# Fitting a nanobody to carbamoylphosphate synthase

How does a binder cover an oily patch that has charged side chains all around it? Nonpolar groups gain from leaving water, while a buried charge needs a partner to replace the water it loses. This largely helical site on the carbamoylphosphate synthase large subunit from Solibacillus presents both kinds of chemistry side by side.

The target sequence, possibly a single domain: MPENGYDNYEVEAVLNTINRELAHKYIITELMIRTLERDRQHTEAFKMKDVMDKLFEQAIRKAKDELLALKNEMGKIGLRKQDEKKLDDTVTVYYFVQRGISDELRYMNYALRNHTMKEIERLLNIK

The starting nanobody: EVQLVESGGGLVQAGGSLRLSCVASGIDLYGGPTAWYRQPPGNERDWVATIYLRLTFYADSVKGRFTVSRDNAKNTLYLQMNSLEPEDTATYYCWDSVAEIWGQGTLVTVSS

Folding the sequences together gives this model.
């Protein structure tokens, strides 16, 4: 590439925005934990309940370790989550601040669910 | 409105096959565990099969004969029942974990 014939490395957007990639990883990892804890409540619907309880416990532990690492990365650049609001049945908005710069990440709820469930498949080592 | 609607039940001879369908509206079945249960006449509701992500789980009594699957595009849960036995006679219910709801059920009768 020149991935662009523009002057893309004068990334004024970088100077005026937060690290959205890191914010996204935090959002999905936090949702993984919530989703695993929710789904763990229904272990009656699984054969071999004790094995599945251990699988969920190990996955949640691993996800929490990943979340802690992300929080440490965020702390190094002053990035933190301020709030999240479900605007309606289709959209959720996440609010972040990085060293005084505020930004928001908007998601379609189906995209959040799809990303989250795919990451759970990775975490549980399902293909 | 969140709804699960089962269909495909009926009368079948022992050794036969049926395919049950459960169409969901108002929720996505991919978003959590979903399952089939059955209630034989005069008995409690028994777990039959679960699908979670790409994982499937079966009660010992149906393993090898029944297959649970999900079509995400149609938001539909299926139960393929082969080698049916009279003991499989029951009302079959679809269940979703996220909404914690049941369908109305579909009756399967297996005759000798």
């Amino acid at each position: 590439m020149p991935e662009n014939g523009y002057d893309n490395y004068e990334v004024e957007a970088v100077l005026n925005t937060i690290n959205r990639e890191l914010a996204h990883k935090y959002i999905i990892t936090e949702l993984m934990i919530r989703t695993l804890e929710r789904d763990r409540q229904h272990t009656e619907a699984f054969k071999m309940k004790d094995v599945m309880d251990k699988l969920f416990e190990q996955a949640i532990r691993k996800a929490k370790d990943e979340l802690l690492a992300l929080k440490n990365e965020m702390g190094k650049i002053g990035l933190r989550k301020q709030d999240e609001k479900k605007l309606d049945d289709t959209v959720t908005v996440y609010y972040f601040v990085q060293r005084g710069i505020s930004d928001e990440l908007r998601y379609m709820n189906y995209a959040l669910r799809n990303h989250t469930m795919k990451e759970i498949e990775r975490l549980l080592n399902i293909k | 409105e969140v709804q699960l609607v089962e269909s495909g039940g009926g009368l079948v001879q022992a050794g036969g096959s049926l395919r049950l369908s459960c169409v969901a509206s108002g929720i996505d079945l991919y978003g959590g565990p979903t399952a089939w249960y059955r209630q034989p006449p005069g008995n409690e509701r028994d777990w039959v099969a679960t699908i979670y992500l790409r994982l499937t789980f079966y009660a010992d009594s149906v393993k090898g004969r029944f297959t649970v699957s999900r079509d995400n595009a149609k938001n539909t849960l299926y139960l393929q029942m082969n080698s049916l036995e009279p003991e499989d006679t029951a009302t079959y219910y679809c269940w979703d974990s996220v909404a914690e709801i049941w369908g109305q059920g579909t009756l399967v009768t297996v005759s000798s």

Every structure and binding outcome here is a computer prediction, not a measurement. Each mutant is built on the current lead, at first the starting nanobody, and compared with it. Substitutions are always in the binder, and the residues they contact belong to the target.

## P33K+L55D

P33 in CDR1 rests against the target's D39 and F46, and L55 in CDR2 against its I126. What happens when both become charged?

Binding is predicted to weaken greatly, and no reliable complex emerges. Burying charge against nonpolar side chains is a likely cost, though this pair cannot tell us which substitution matters more.

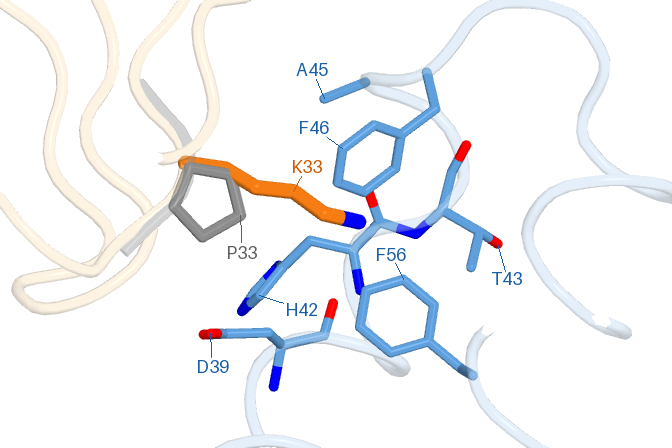
P33K laid onto the earlier pose, with the old side chain gray, the new one orange and target residues, including D39 and F46, blue. Here and below, any dashes link polar atoms that lie close in one sampled model; the text counts only contacts that most of the models share.

## Y52R

Y52 in CDR2 hydrogen-bonds to the target's D39 and presses against D39, F46 and F56. Would arginine suit that acidic neighbor?

The mutant is predicted to bind more weakly, and its placement is uncertain. Arginine could in principle pair with D39, but it probably replaces the ring poorly beside two phenylalanines.

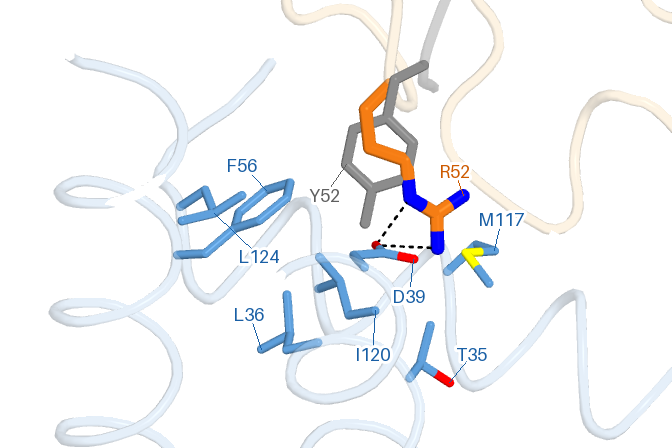
Y52R among target residues including D39, F56 and L124.

## Y52I

Can isoleucine, which is wholly nonpolar, take that tyrosine's place beside the target's D39, F46 and F56?

This substitution is predicted to weaken binding greatly. There is no dependable structure to inspect, but isoleucine lacks both the reach and the hydroxyl of tyrosine, and either could matter.

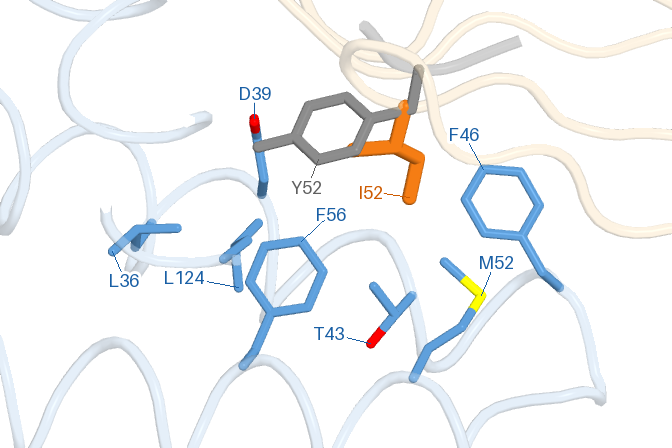
Y52I with the target's D39, F46 and F56.

## R54E+L55I

In CDR2, R54 forms a salt bridge with the target's E121 and touches I126 and K127, while the binder's L55 also meets I126. What follows from reversing the charge and reshaping the leucine?

Predicted binding is about the same, so neither change is kept. Both new residues touch I126. The salt bridge disappears, as do some contacts of the binder's P33, W47 and T50, which suggests that this charge pair is dispensable.

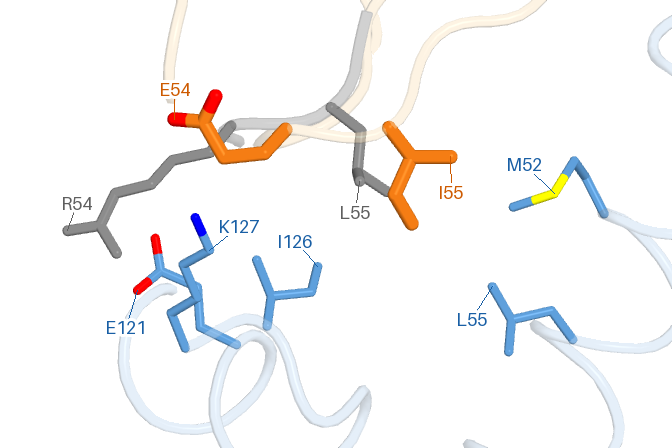
R54E+L55I beside the target's E121, I126 and K127.

## F57I

F57 in CDR2 lies against the target's F46, K47 and M52. Will a smaller, branched hydrocarbon serve?

The mutant is predicted to bind more weakly, with no trustworthy pose. A broad ring may cover this surface in a way that isoleucine cannot.

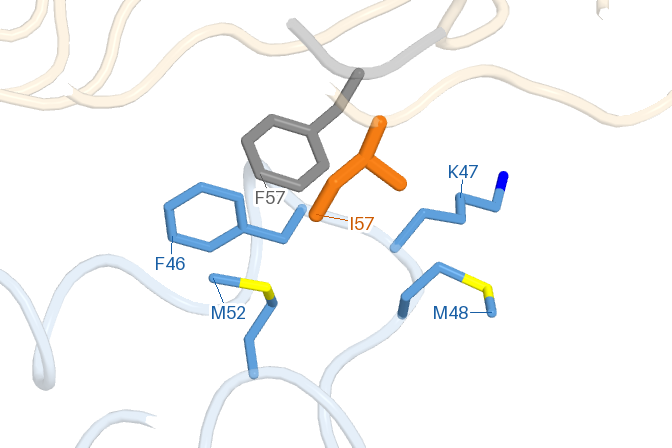
F57I near the target's F46, K47, M48 and M52.

## D28S+P33F

In CDR1, D28 makes a salt bridge with the target's R113, and P33 touches D39 and F46. What comes of removing the charge and adding an aromatic ring?

The pair is predicted to strengthen binding, and this mutant becomes the current lead. S28 hydrogen-bonds to R113, while F33 spreads across D39, H42, T43, F46, M52 and F56. The binder's Y52 and F57 give up contact with F46, and T50 loses a hydrogen bond to the target backbone. Better filling by F33 is a plausible explanation, but neither substitution is tested alone.

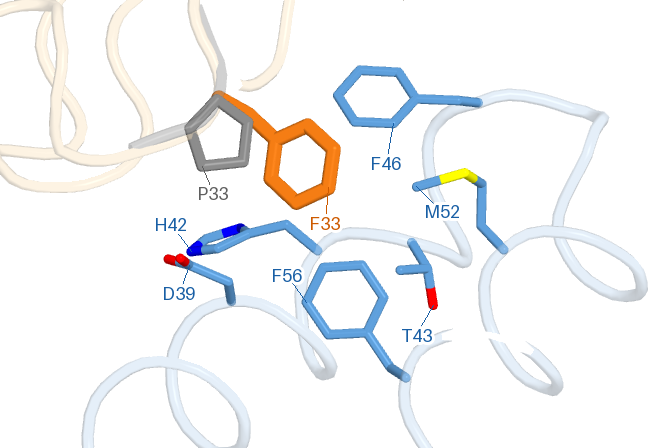
P33F amid the target's D39, H42, T43, F46, M52 and F56.

## S28I+E100Y

S28 hydrogen-bonds to the target's R113, and E100 in CDR3 leans on H42. How do bulkier side chains fare in both places?

Binding is predicted to be much weaker. I28 only grazes R113, while Y100 keeps contact with H42 and adds a hydrogen bond to it. These contacts do not explain so large a loss.

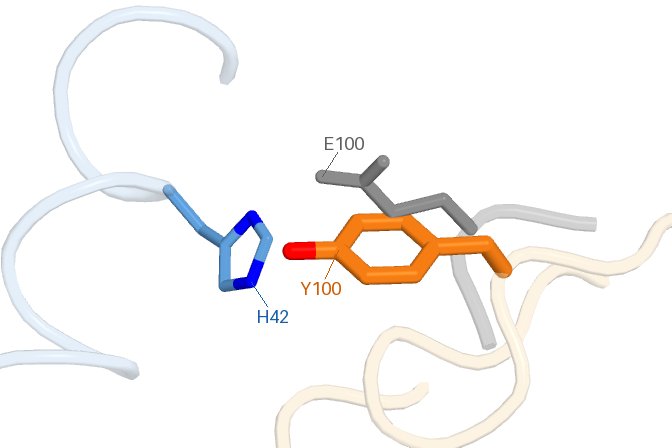
E100Y next to the target's H42.

## Y30I+V98I

Y30 in CDR1 lies on the target's M117 and hydrogen-bonds to E121, whereas V98 in CDR3 hardly reaches R38. What does isoleucine do at each?

The combination is predicted to weaken binding. I98 now rests against R38 and I30 still meets M117, but the bond to E121 is gone. Losing the tyrosine may outweigh the added packing.

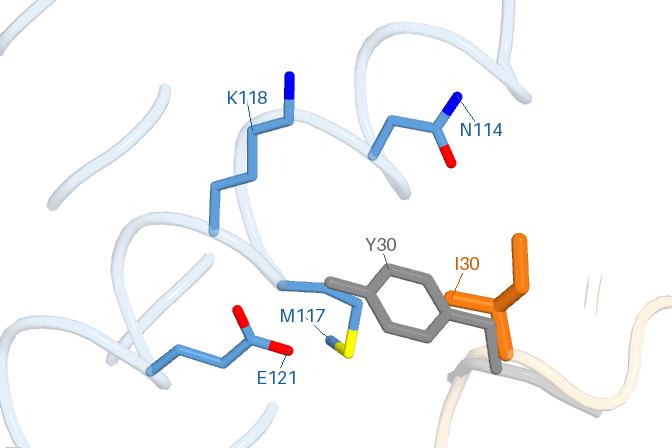
Y30I with the target's N114, M117, K118 and E121.

## Y52G+V98E

In the current lead, Y52 bonds to the target's D39 and touches F56 and L124, and V98 skims R38. What if the tyrosine side chain goes and an acid appears near that arginine?

The mutant is predicted to bind far more weakly, and no convincing arrangement is found. Given the earlier results at position 52, the missing tyrosine is the likelier cause.

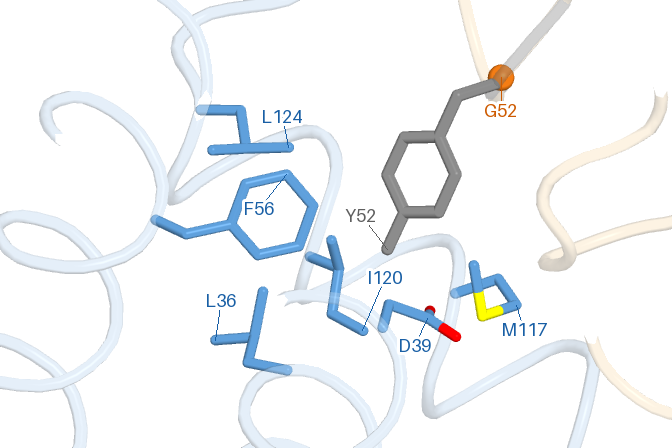
Y52G laid onto the earlier pose, with the target's D39, F56 and L124.

## L55D

The binder's L55 sits against the target's I126. What does aspartate do here without an accompanying substitution?

It is predicted to weaken binding sharply, leaving the pose unresolved. A carboxylate probably pays heavily for shedding water in these nonpolar surroundings, which may also account for much of the P33K+L55D result.

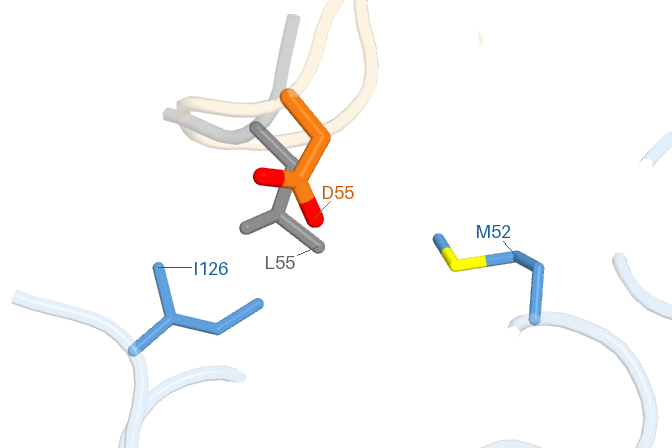
L55D near the target's M52 and I126.

## F57G

F57 now rests on the target's M52. Can the loop do without this side chain?

Weaker binding is predicted. G57 just brushes F46, and although the binder's L55 picks up M52, its R54 and E100 each lose an interaction. As with isoleucine, the loss of the ring's broad surface seems the likely reason.

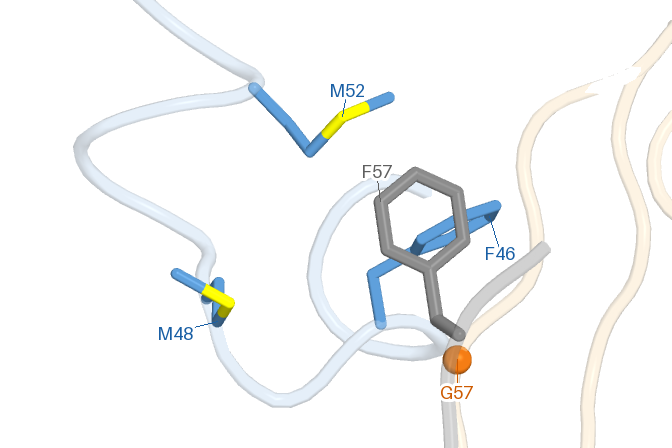
F57G beside the target's F46, M48 and M52.

## F33R+T50S

F33 contacts the target's D39, H42, T43, F46, M52 and F56, and T50 in CDR2 touches F46. Do arginine and serine suit this mixed neighborhood?

Together they are predicted to weaken binding greatly, and the complex cannot be placed with confidence. Both mutants with a positive residue at 33 fare badly, hinting that D39 cannot offset a buried charge, though each carries a second change.

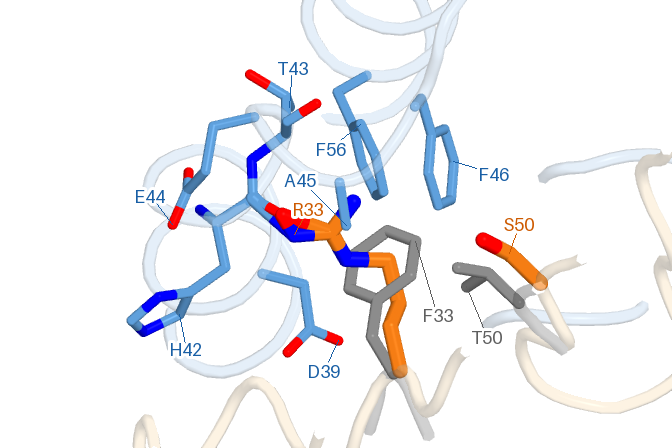
F33R+T50S among target residues including D39, F46 and F56.

## T50V

T50 touches the target's F46. Does it matter if a methyl group replaces its hydroxyl?

The mutant is predicted to bind more tightly and becomes the current lead. V50 meets the same F46, so the gain probably comes from chemistry: valine has nearly the shape of threonine but brings no polar group to bury beside the ring.

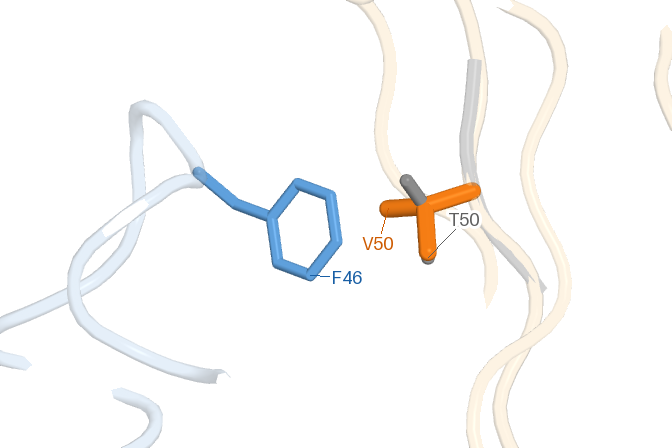
T50V against the target's F46.

## Y52V

Y52 bonds to the target's D39 and now touches F56, M117 and L124. How does valine fare here?

The prediction is much weaker binding. V52 scarcely reaches F56, the bond to D39 vanishes, and CDR1 contacts shift, with G31 losing its backbone bond to the target's R38. This position appears to need a long aromatic side chain with a polar tip.

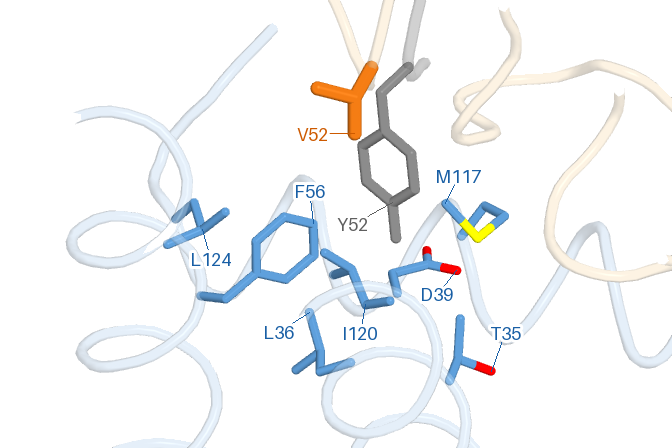
Y52V with the target's D39, F56, M117 and L124.

## L53V

L53 in CDR2 contacts the target's M117, I120, E121 and I126. What is the effect of trimming it by one carbon?

The substitution is predicted to strengthen binding and joins the current lead. V53 keeps those neighbors except I120. Elsewhere, the binder's framework D46 gains a salt bridge with the target's K47, and F33 leaves M52. The smaller residue may let the nanobody settle differently.

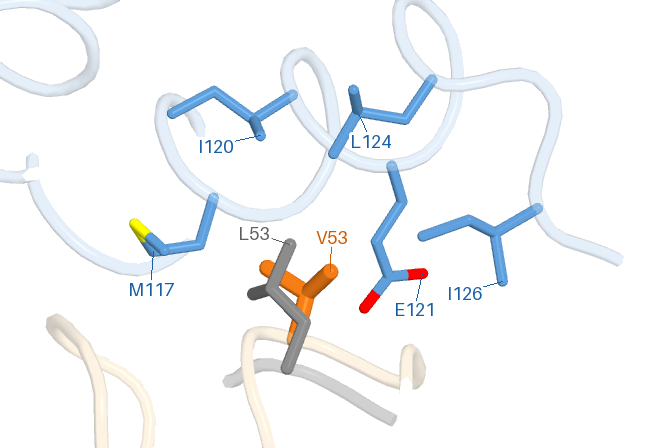
L53V near the target's M117, I120, E121 and I126.

## R54N

R54 pairs with the target's E121 and lies along I126. What changes with a short, neutral amide?

Predicted binding stays about level, and arginine is retained. N54 touches E121 and hydrogen-bonds to N125, while the binder's V53 and L55 lose contact with I126. The new bond may compensate, and once more the salt bridge looks optional.

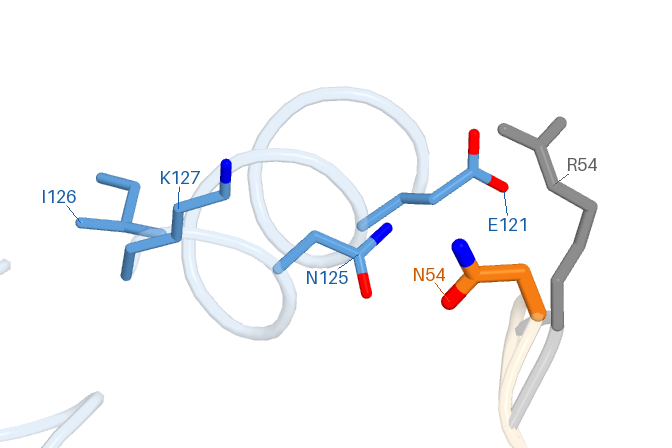
R54N with the target's E121, N125, I126 and K127.

## F33Y+Y52I

F33 meets the target's D39, H42, T43, F46 and F56, while Y52 bonds to D39 and touches F56, M117 and L124. Can position 33 carry the tyrosine instead?

This mutant is predicted to bind far more weakly and has no reliable pose. Y52I alone is already very costly in the starting nanobody, so we learn only that F33Y does not rescue it.

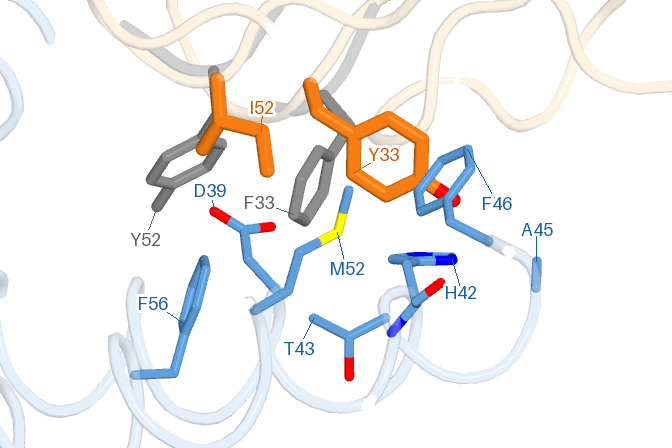
F33Y+Y52I laid onto the earlier pose, with the target's D39, F46 and F56.

## S28P

S28 touches the target's R113 and hydrogen-bonds to it. What happens with proline, which is rigid and has no hydroxyl?

Binding is predicted to be essentially unchanged, so serine stays. P28 rests on R113 without the hydrogen bond, suggesting that this bond contributes little.

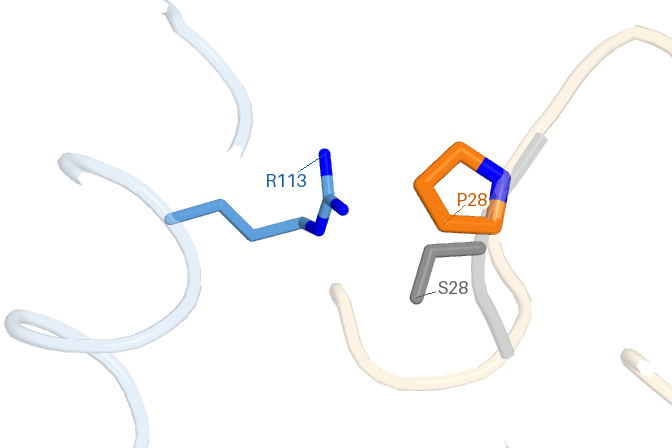
S28P beside the target's R113.

## D28S+P33F+T50V+L53V

The best design overall carries these four substitutions. It is predicted to bind far more tightly than the starting nanobody, and its interface is modelled with confidence.

Its sequence: EVQLVESGGGLVQAGGSLRLSCVASGISLYGGFTAWYRQPPGNERDWVAVIYVRLTFYADSVKGRFTVSRDNAKNTLYLQMNSLEPEDTATYYCWDSVAEIWGQGTLVTVSS

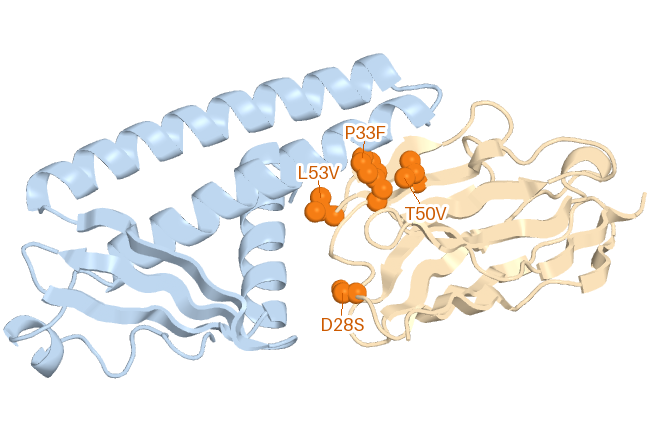
The whole final complex, with the target pale blue, the binder pale orange and the side chains that differ from the start as orange spheres.

So what does this target want? The predictions favor an aromatic core. The clearest preference is for tyrosine at binder position 52, which bonds to the target's D39 while reaching F56, M117 and L124. Phenylalanine at 57 covers the target's M48 and M52. Phenylalanine at 33, against F46 and F56, and tyrosine at 30, bonded to E121, also appear favored, although that evidence comes from paired substitutions.

Around these rings, the predictions favor modest nonpolar side chains: valine at 50 against the target's F46, valine at 53 by M117 and I126, and leucine or perhaps isoleucine at 55. Binder positions 28 and 54 allow some variety, and neither seems to need its salt bridge. CDR3 rests on the target's H42, where an added hydrogen bond is no guarantee of tighter predicted binding.

The predictions argue against replacing the rings at 52 and 57, against aspartate at 55, and probably against positive charge at 33, even with an acid nearby on the target.